Interviewer: The target is a DUF3437 domain-containing protein, possibly just one domain of it, with this sequence: MFQKRFYEWSRESDERIRHAGVLALSAIVLAYPYSVPSFLPEVLMQLCPHTSDKQPMQGTAKKALSEFKRTHQDSWHEHKMQFSEDQLSILTDLLVSPNYYV

The starting binder is this nanobody: QVQLVESGGGLVQAGGSLRLSCAASGLTFEDSLLGWFRQAPGKEREFVAAILYPDLAEYADSVKGRFTISRDNSKNTQYLQMNSLKPEDTAVYYCAAVSLEPSDDDGQSFYWGQGTQVTVSS

Computed backbone of the complex, before any changes:
């Protein structure tokens, strides 16, 4: 809901506006290091495509996902219950890929 | 060492106004995405407002038309002008910044302030 405008920014052709959108989506993810509110899985899905975006969007998105993994890993069995199977598939592929950590 | 320091919170009657400020040290707000979140008792933290450029700002629906976010890069400070306050605006308000240039010491791009209490009485 509230992230709809930030998602729109992240799809803009102007690179500064697009990076601001990616930063905003990243900030939402980072605001919840130990919980998964109901909107967070969708924010993560909106952020994921930017891991294949050009710099600096790519670096920003990868850093946010790396921090998500780091802060949620100890409670992952509980936290993953907030995600659909399709969302988990996308997220798991990104977080275990060797290219993600480069 | 990045620090964000909020000020301007307090007790105000419904319909009143407050102006929150957030000043940074160790971080240059220029080229940063700046924002405010709030957390009411018993609720999850929620987005309030964000600004990248003076004419590129976004607001939560619950505050749109009443709150205005602004920035003054020369003072390395952001502001939240809150008008027509309602009891439901009562919360701890946190300023936030997302820097494009991570700190050399901690490598972080995302920073929060300690929060400032806003209480709106009926």
């Amino acid at each position: 809901m509230f992230q709809k405008r930030f998602y729109e920014w992240s799809r803009e052709s102007d690179e500064r506006i697009r990076h601001a959108g990616v930063l905003a989506l990243s900030a939402i993810v980072l605001a919840y290091p130990y919980s998964v509110p109901s909107f967070l899985p969708e924010v993560l899905m909106q952020l994921c495509p930017h891991t294949s975006d050009k710099q600096p969007m790519q670096g920003t998105a990868k850093k946010a996902l790396s921090e998500f993994k780091r802060t949620h890993q100890d409670s992952w069995h509980e936290h993953k219950m907030q995600f659909s199977e399709d969302q988990l598939s996308i997220l798991t592929d990104l977080l275990v890929s060797p290219n993600y950590y480069v | 060492q990045v620090q964000l320091v909020e000020s301007g919170g307090g007790l105000v009657q419904a319909g009143g106004s407050l102006r929150l400020s957030c000043a940074a040290s160790g971080l240059t707000f220029e080229d940063s995405l700046l924002g405010w979140f709030r957390q009411a008792p018993g609720k999850e933290r929620e987005f309030v407002a964000a600004i990248l450029y003076p004419d590129l700002a976004e607001y939560a629906d619950s505050v749109k038309g009443r709150f205005t976010i602004s920035r003054d890069n020369s003072k390395n400070t952001q502001y939240l002008q809150m008008n027509s306050l309602k009891p439901e605006d009562t919360a701890v308000y946190y300023c936030a910044a997302v820097s494009l240039e991570p700190s050399d010491d901690d490598g972080q791009s995302f920073y929060w302030g300690q929060g400032t209490q806003v209480t709106v009485s009926s």

What does the site look like?

Designer: It is mostly helical. Target residues Phe6, Trp9, Ile17, Leu23 and several alanines offer a hydrophobic surface, alongside positively charged Arg5, Arg16 and Lys63. Numbering runs sequentially along each chain, not by an antibody scheme. All structures and binding outcomes here are computed, not measured. Each candidate is compared with the parent, the best design up to that point.

Interviewer: Take E58S in CDR2. The binder's Glu58 lies against target Arg5, Phe6 and Trp9, forming a salt bridge with the arginine.

Designer: Predicted affinity is about the same, so the parent stays. Serine keeps the aromatic contacts but loses Arg5. The pose shifts and the binder's Asp55 pairs with target Arg16, which may compensate.

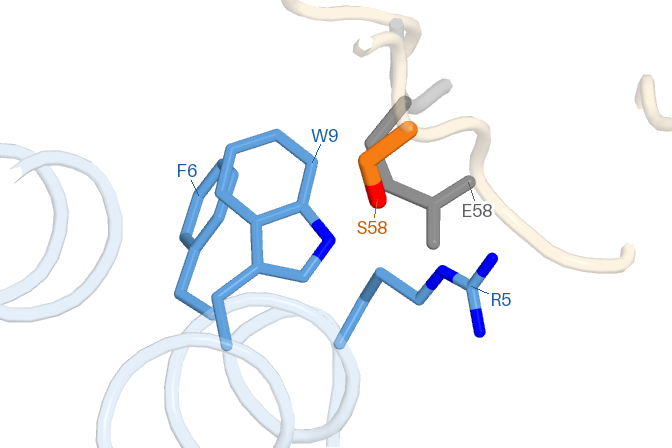
E58S beside target Arg5, Phe6 and Trp9, with the old side chain gray, the new one orange and target residues blue. Each close-up shows one of several predicted models, with close polar atoms joined by dashes; the description keeps to bonds found in a majority of the models.

Interviewer: What about L52I, Y53F, L56M and A57G together? On the target, Leu52 touches Ala20, Tyr53 hydrogen-bonds to Arg16, Leu56 meets Trp9 and Ile17, and Ala57 grazes Trp9.

Designer: That candidate ranks worse and has no reliable pose. Phenylalanine lacks tyrosine's hydrogen-bonding hydroxyl and glycine may loosen the loop, but no single replacement can be blamed.

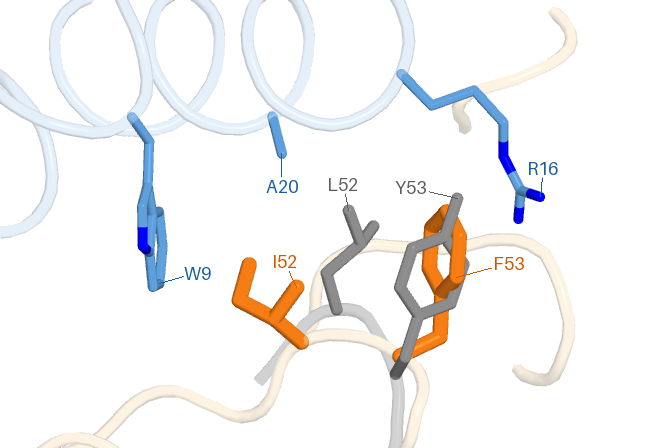
L52I and Y53F near target Trp9, Arg16 and Ala20.

Interviewer: And L56T, L100G, P102I and F110Y? Besides Leu56, these involve CDR3, where Leu100 touches target Leu23, Pro102 brushes Lys63 and Phe110 rests on Ala27.

Designer: Predicted affinity is lower, and the binder's placement is uncertain. Giving up both leucines could thin the hydrophobic contact, though the effects cannot be separated.

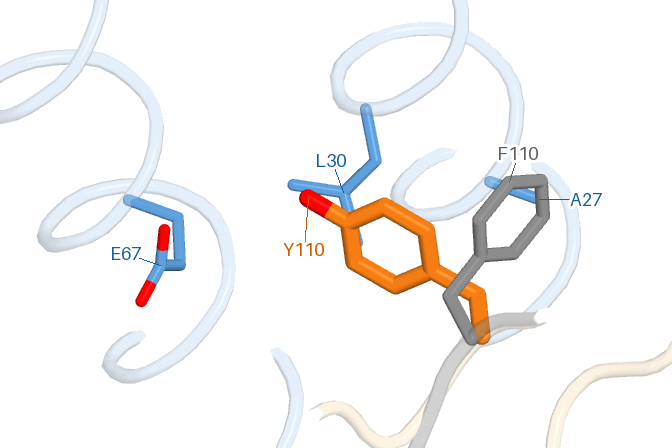
F110Y laid onto the parent's pose, with target Ala27, Leu30 and Glu67.

Interviewer: How does A50R fare? Ala50, in CDR2, sits against target Phe6.

Designer: It ranks far worse, with no dependable pose. Arginine probably forces a long, charged side chain into a hydrophobic spot that suits a methyl group.

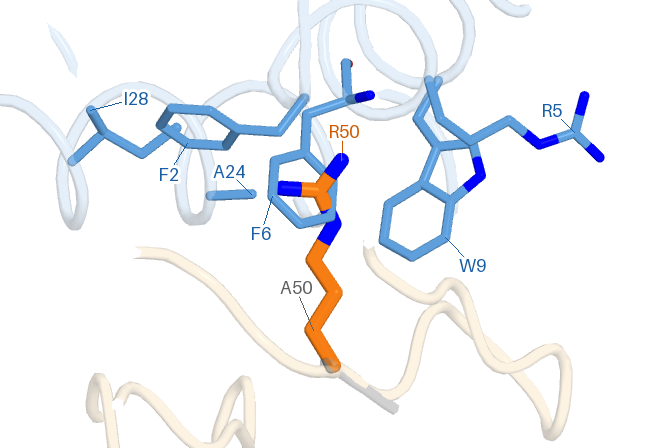
A50R laid onto the parent's pose, among target residues including Phe6, Trp9 and Ala24.

Interviewer: What does L56V do to the position touching target Trp9 and Ile17?

Designer: It lowers predicted affinity and leaves the pose unresolved. Valine is hydrophobic too, but it is shorter and branches near the backbone, so it may not reach as leucine does.

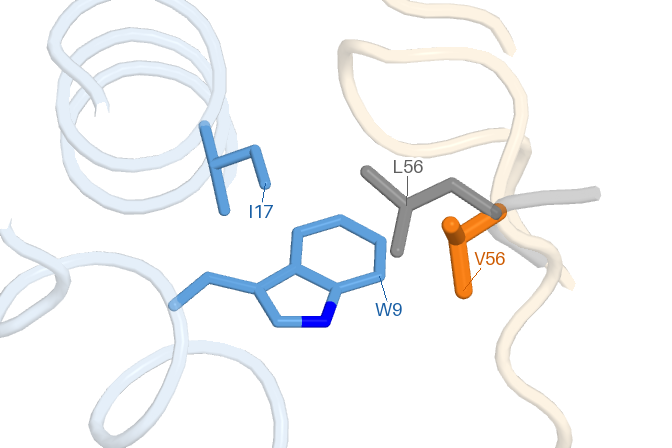
L56V laid onto the parent's pose, beside target Trp9 and Ile17.

Interviewer: Consider L33I, A50I, L56D and L100I. Leu33, in CDR1, touches target Leu23 and Ala24, while the others meet Phe6, the Trp9 and Ile17 pair, and Leu23, respectively.

Designer: The combination ranks worse, and no trustworthy pose emerges. A charge against that hydrophobic pair is one suspect, and poorly fitting isoleucines are another.

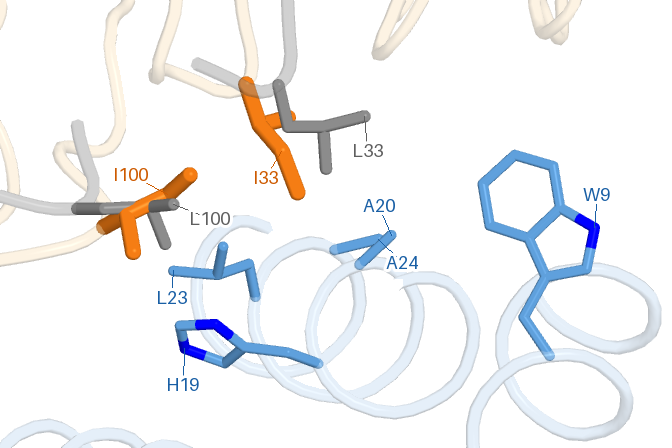
L33I and L100I near target residues including His19, Leu23 and Ala24.

Interviewer: Then Y53W, A57T, L100D and E101D? Tyr53 bonds to target Arg16, Ala57 grazes Trp9, Leu100 touches Leu23, and Glu101 has no steady partner.

Designer: Predicted affinity is higher, and this becomes the parent. Trp53 loses the hydrogen bond but covers target Arg16 and Ile17, while Asp100 meets His19. Thr57 only skims Trp9, as Asp101 does Lys63. A broader ring and an acid near the target's lysine could both help, but the credit belongs to the set.

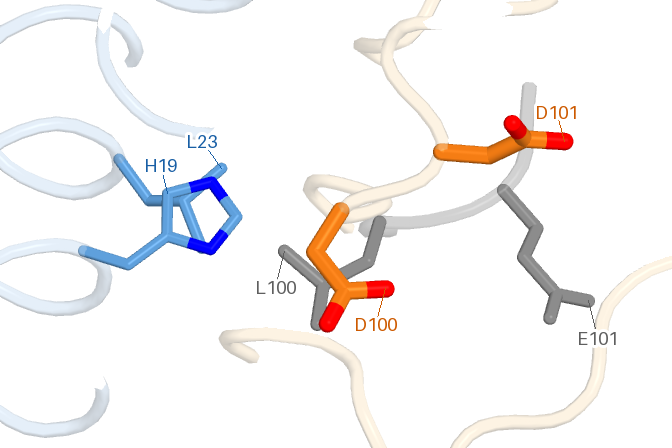
L100D and E101D with target His19 and Leu23.

Interviewer: What happens with L56A? In this parent, Leu56 leans on target Trp9.

Designer: The candidate ranks far worse and cannot be placed with confidence. As with valine, the shorter side chain probably leaves the tryptophan poorly covered.

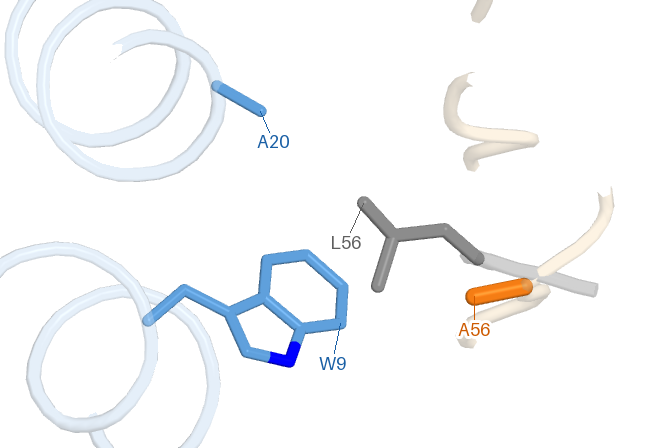
L56A near target Trp9 and Ala20.

Interviewer: And E58F? Glu58 still pairs with target Arg5 and touches Phe6 and Trp9.

Designer: Predicted affinity is far lower, without a credible pose. Serine gave up the salt bridge at little cost in the earlier parent, so the ring's bulk is a likelier problem than the missing charge alone.

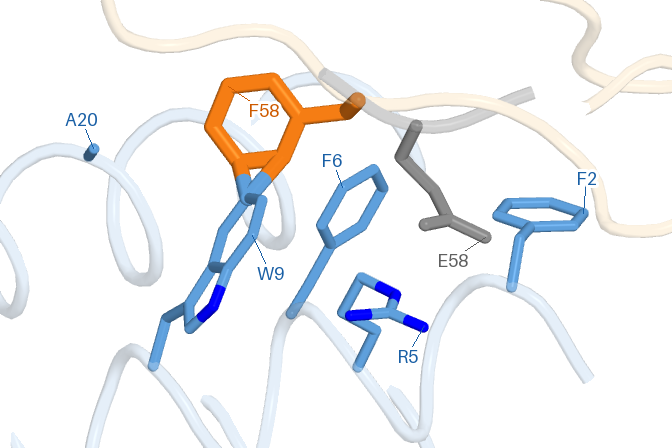
E58F among target residues including Arg5, Phe6 and Trp9.

Interviewer: How about P54T? Pro54, in CDR2, makes no consistent contact with the target.

Designer: This ranks far better and is the new parent. Thr54 only brushes target Arg16 and Ile17, which hardly explains the gain. But the binder's framework adds contacts: Phe37 with target Ile28, Glu44 with Tyr32, and Phe47 with Gln3. Removing proline's backbone constraint may let the whole nanobody settle more closely.

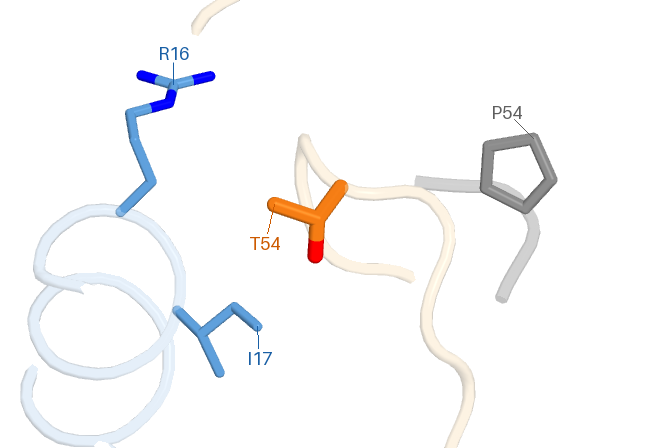
P54T near target Arg16 and Ile17, with the old binder laid onto the new pose.

Interviewer: Take L52S, E58D, D100L and P102L. Leu52 now touches target Trp9 and Ala20, and Glu58 reaches Gln3 as well. Asp100 hydrogen-bonds to His19 and Thr60 and forms a salt bridge with Lys63, while Pro102 meets target Pro56.

Designer: Predicted affinity is much lower, and the pose is unreliable. The set removes a hydrophobic side chain, shortens one acid and eliminates another, and any of these might matter.

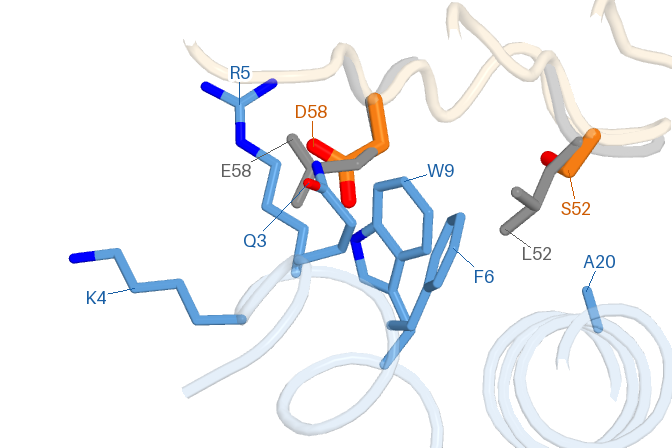
E58D and L52S laid onto the parent's pose, near target residues including Arg5, Trp9 and Ala20.

Interviewer: What of T54P, E58L, D100I and F110D? Thr54 skims target Arg16 and Ile17, the acids pair with Arg5 and Lys63, and Phe110 covers Ala27, Leu30 and Ala31.

Designer: Together they rank far worse, with no convincing pose. Restoring proline undoes a favorable replacement, neither salt bridge can form, and a charge replaces a ring on a hydrophobic patch. How the cost divides is unknown.

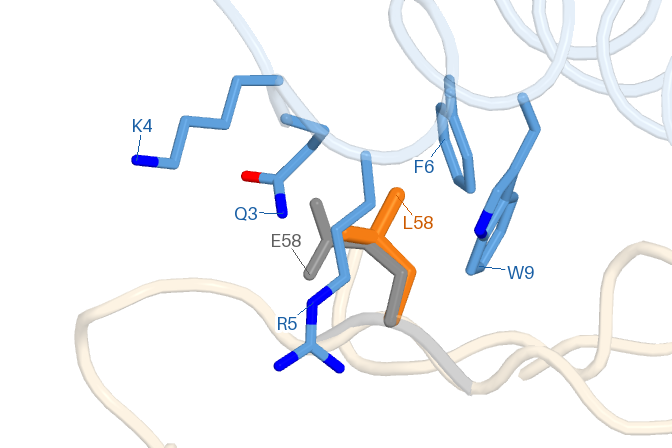
E58L laid onto the parent's pose, beside target residues including Gln3, Arg5 and Trp9.

Interviewer: And L56M by itself, where leucine touches target Trp9 and Ile17?

Designer: Predicted affinity is essentially unchanged, and leucine stays. Methionine keeps both contacts, which fits a need for hydrophobic reach. It also suggests that methionine was not the main trouble in the earlier CDR2 combination, though the parent differs.

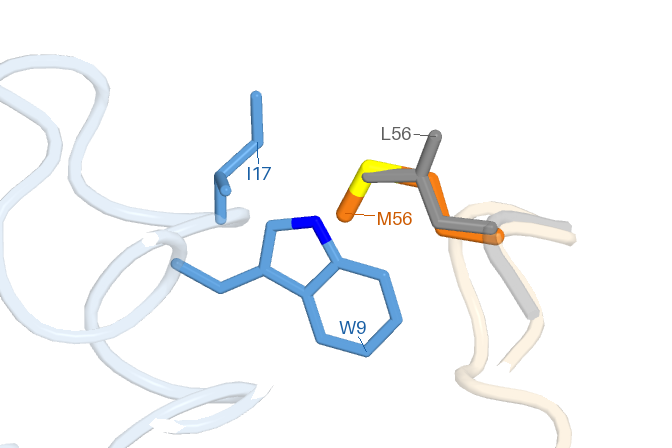
L56M against target Trp9 and Ile17.

Interviewer: What does Y59L do? The binder's Tyr59 hydrogen-bonds through its backbone to target Gln3.

Designer: It ranks about level with the parent and is not kept. The bond survives, presumably because it needs no particular side chain. Elsewhere, the binder's Asp100 loses its salt bridge to Lys63 without an evident penalty.

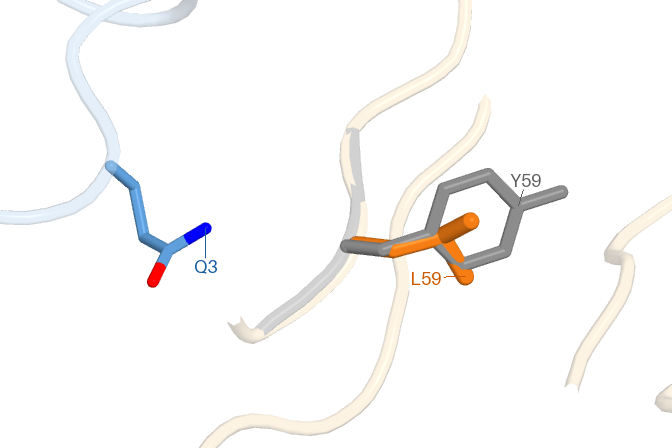
Y59L beside target Gln3.

Interviewer: How does F110H fare against target Ala27, Leu30 and Ala31, which Phe110 covers?

Designer: Predicted affinity is lower. Histidine keeps Ala27 and Leu30 but loses Ala31. The binder also loses Glu58's salt bridge and Asp100's close contacts with target Leu23 and Thr60. A smaller, more polar ring probably seats CDR3 less well.

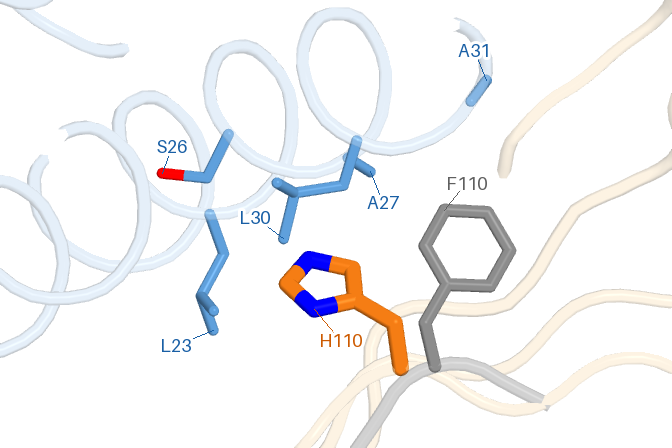
F110H near target residues including Ala27, Leu30 and Ala31.

Interviewer: And Q108I in CDR3? Gln108 touches target Leu23, Leu30, Lys63 and Ala64, and hydrogen-bonds to the backbone of Thr60.

Designer: It ranks better and takes over as parent. Isoleucine keeps those neighbors but gives up the hydrogen bond. The binder's Val98 gains contact with target Ala27, while Asp100 loses its bond to His19. A hydrophobic side chain among these leucines seems worth more than the lost bonds.

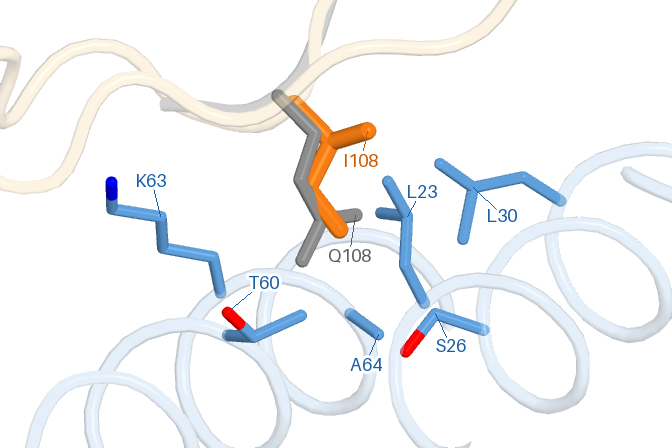
Q108I among target residues including Leu23, Leu30, Lys63 and Ala64.

Interviewer: What about D106S? Asp106, also in CDR3, has no stable partner on the target.

Designer: Predicted affinity holds about steady, so the parent stands. Serine finds no partner either, suggesting that this position contributes little to the interface.

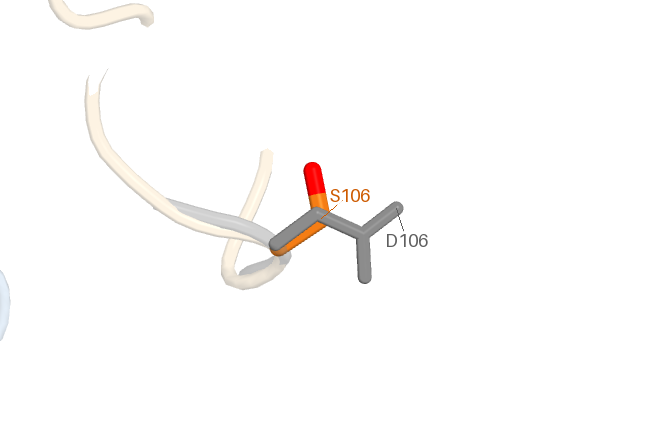
D106S, with no target residue close enough to be drawn.

Interviewer: Which design comes out best overall?

Designer: The one carrying Y53W, P54T, A57T, L100D, E101D and Q108I. It ranks far better than the start, and its interface is confidently predicted. Its sequence is: QVQLVESGGGLVQAGGSLRLSCAASGLTFEDSLLGWFRQAPGKEREFVAAILWTDLTEYADSVKGRFTISRDNSKNTQYLQMNSLKPEDTAVYYCAAVSDDPSDDDGISFYWGQGTQVTVSS

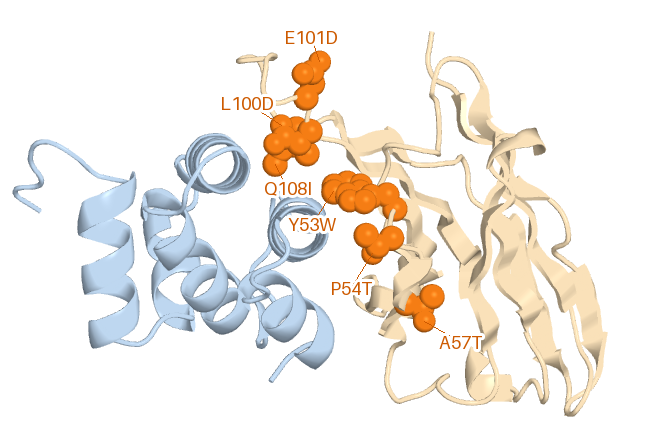
The final complex, with the target pale blue, the binder pale orange and side chains that differ from the start as orange spheres.

Interviewer: So what does this target want from a binder?

Designer: The predictions favor hydrophobic coverage of its helices, with acids beside it. In CDR2, that means a small residue at 50 against target Phe6, leucine or methionine at 56 for Trp9 and Ile17, and threonine over proline at 54. In CDR3, they favor isoleucine at 108 and phenylalanine at 110, covering the target around Leu23, Ala27 and Leu30. The binder's Leu33, Leu52 and framework aromatics extend that coverage.

Trp53 lies along target Arg16 to Leu23 and Asp100 pairs with Lys63, though both were favored only as part of a set. Glu58 pairs with target Arg5, with serine tolerated in the starting design. Binder positions 59 and 106 look more forgiving. The predictions argue against arginine at 50, short side chains at 56, a bulky ring at 58 and a polar ring at 110.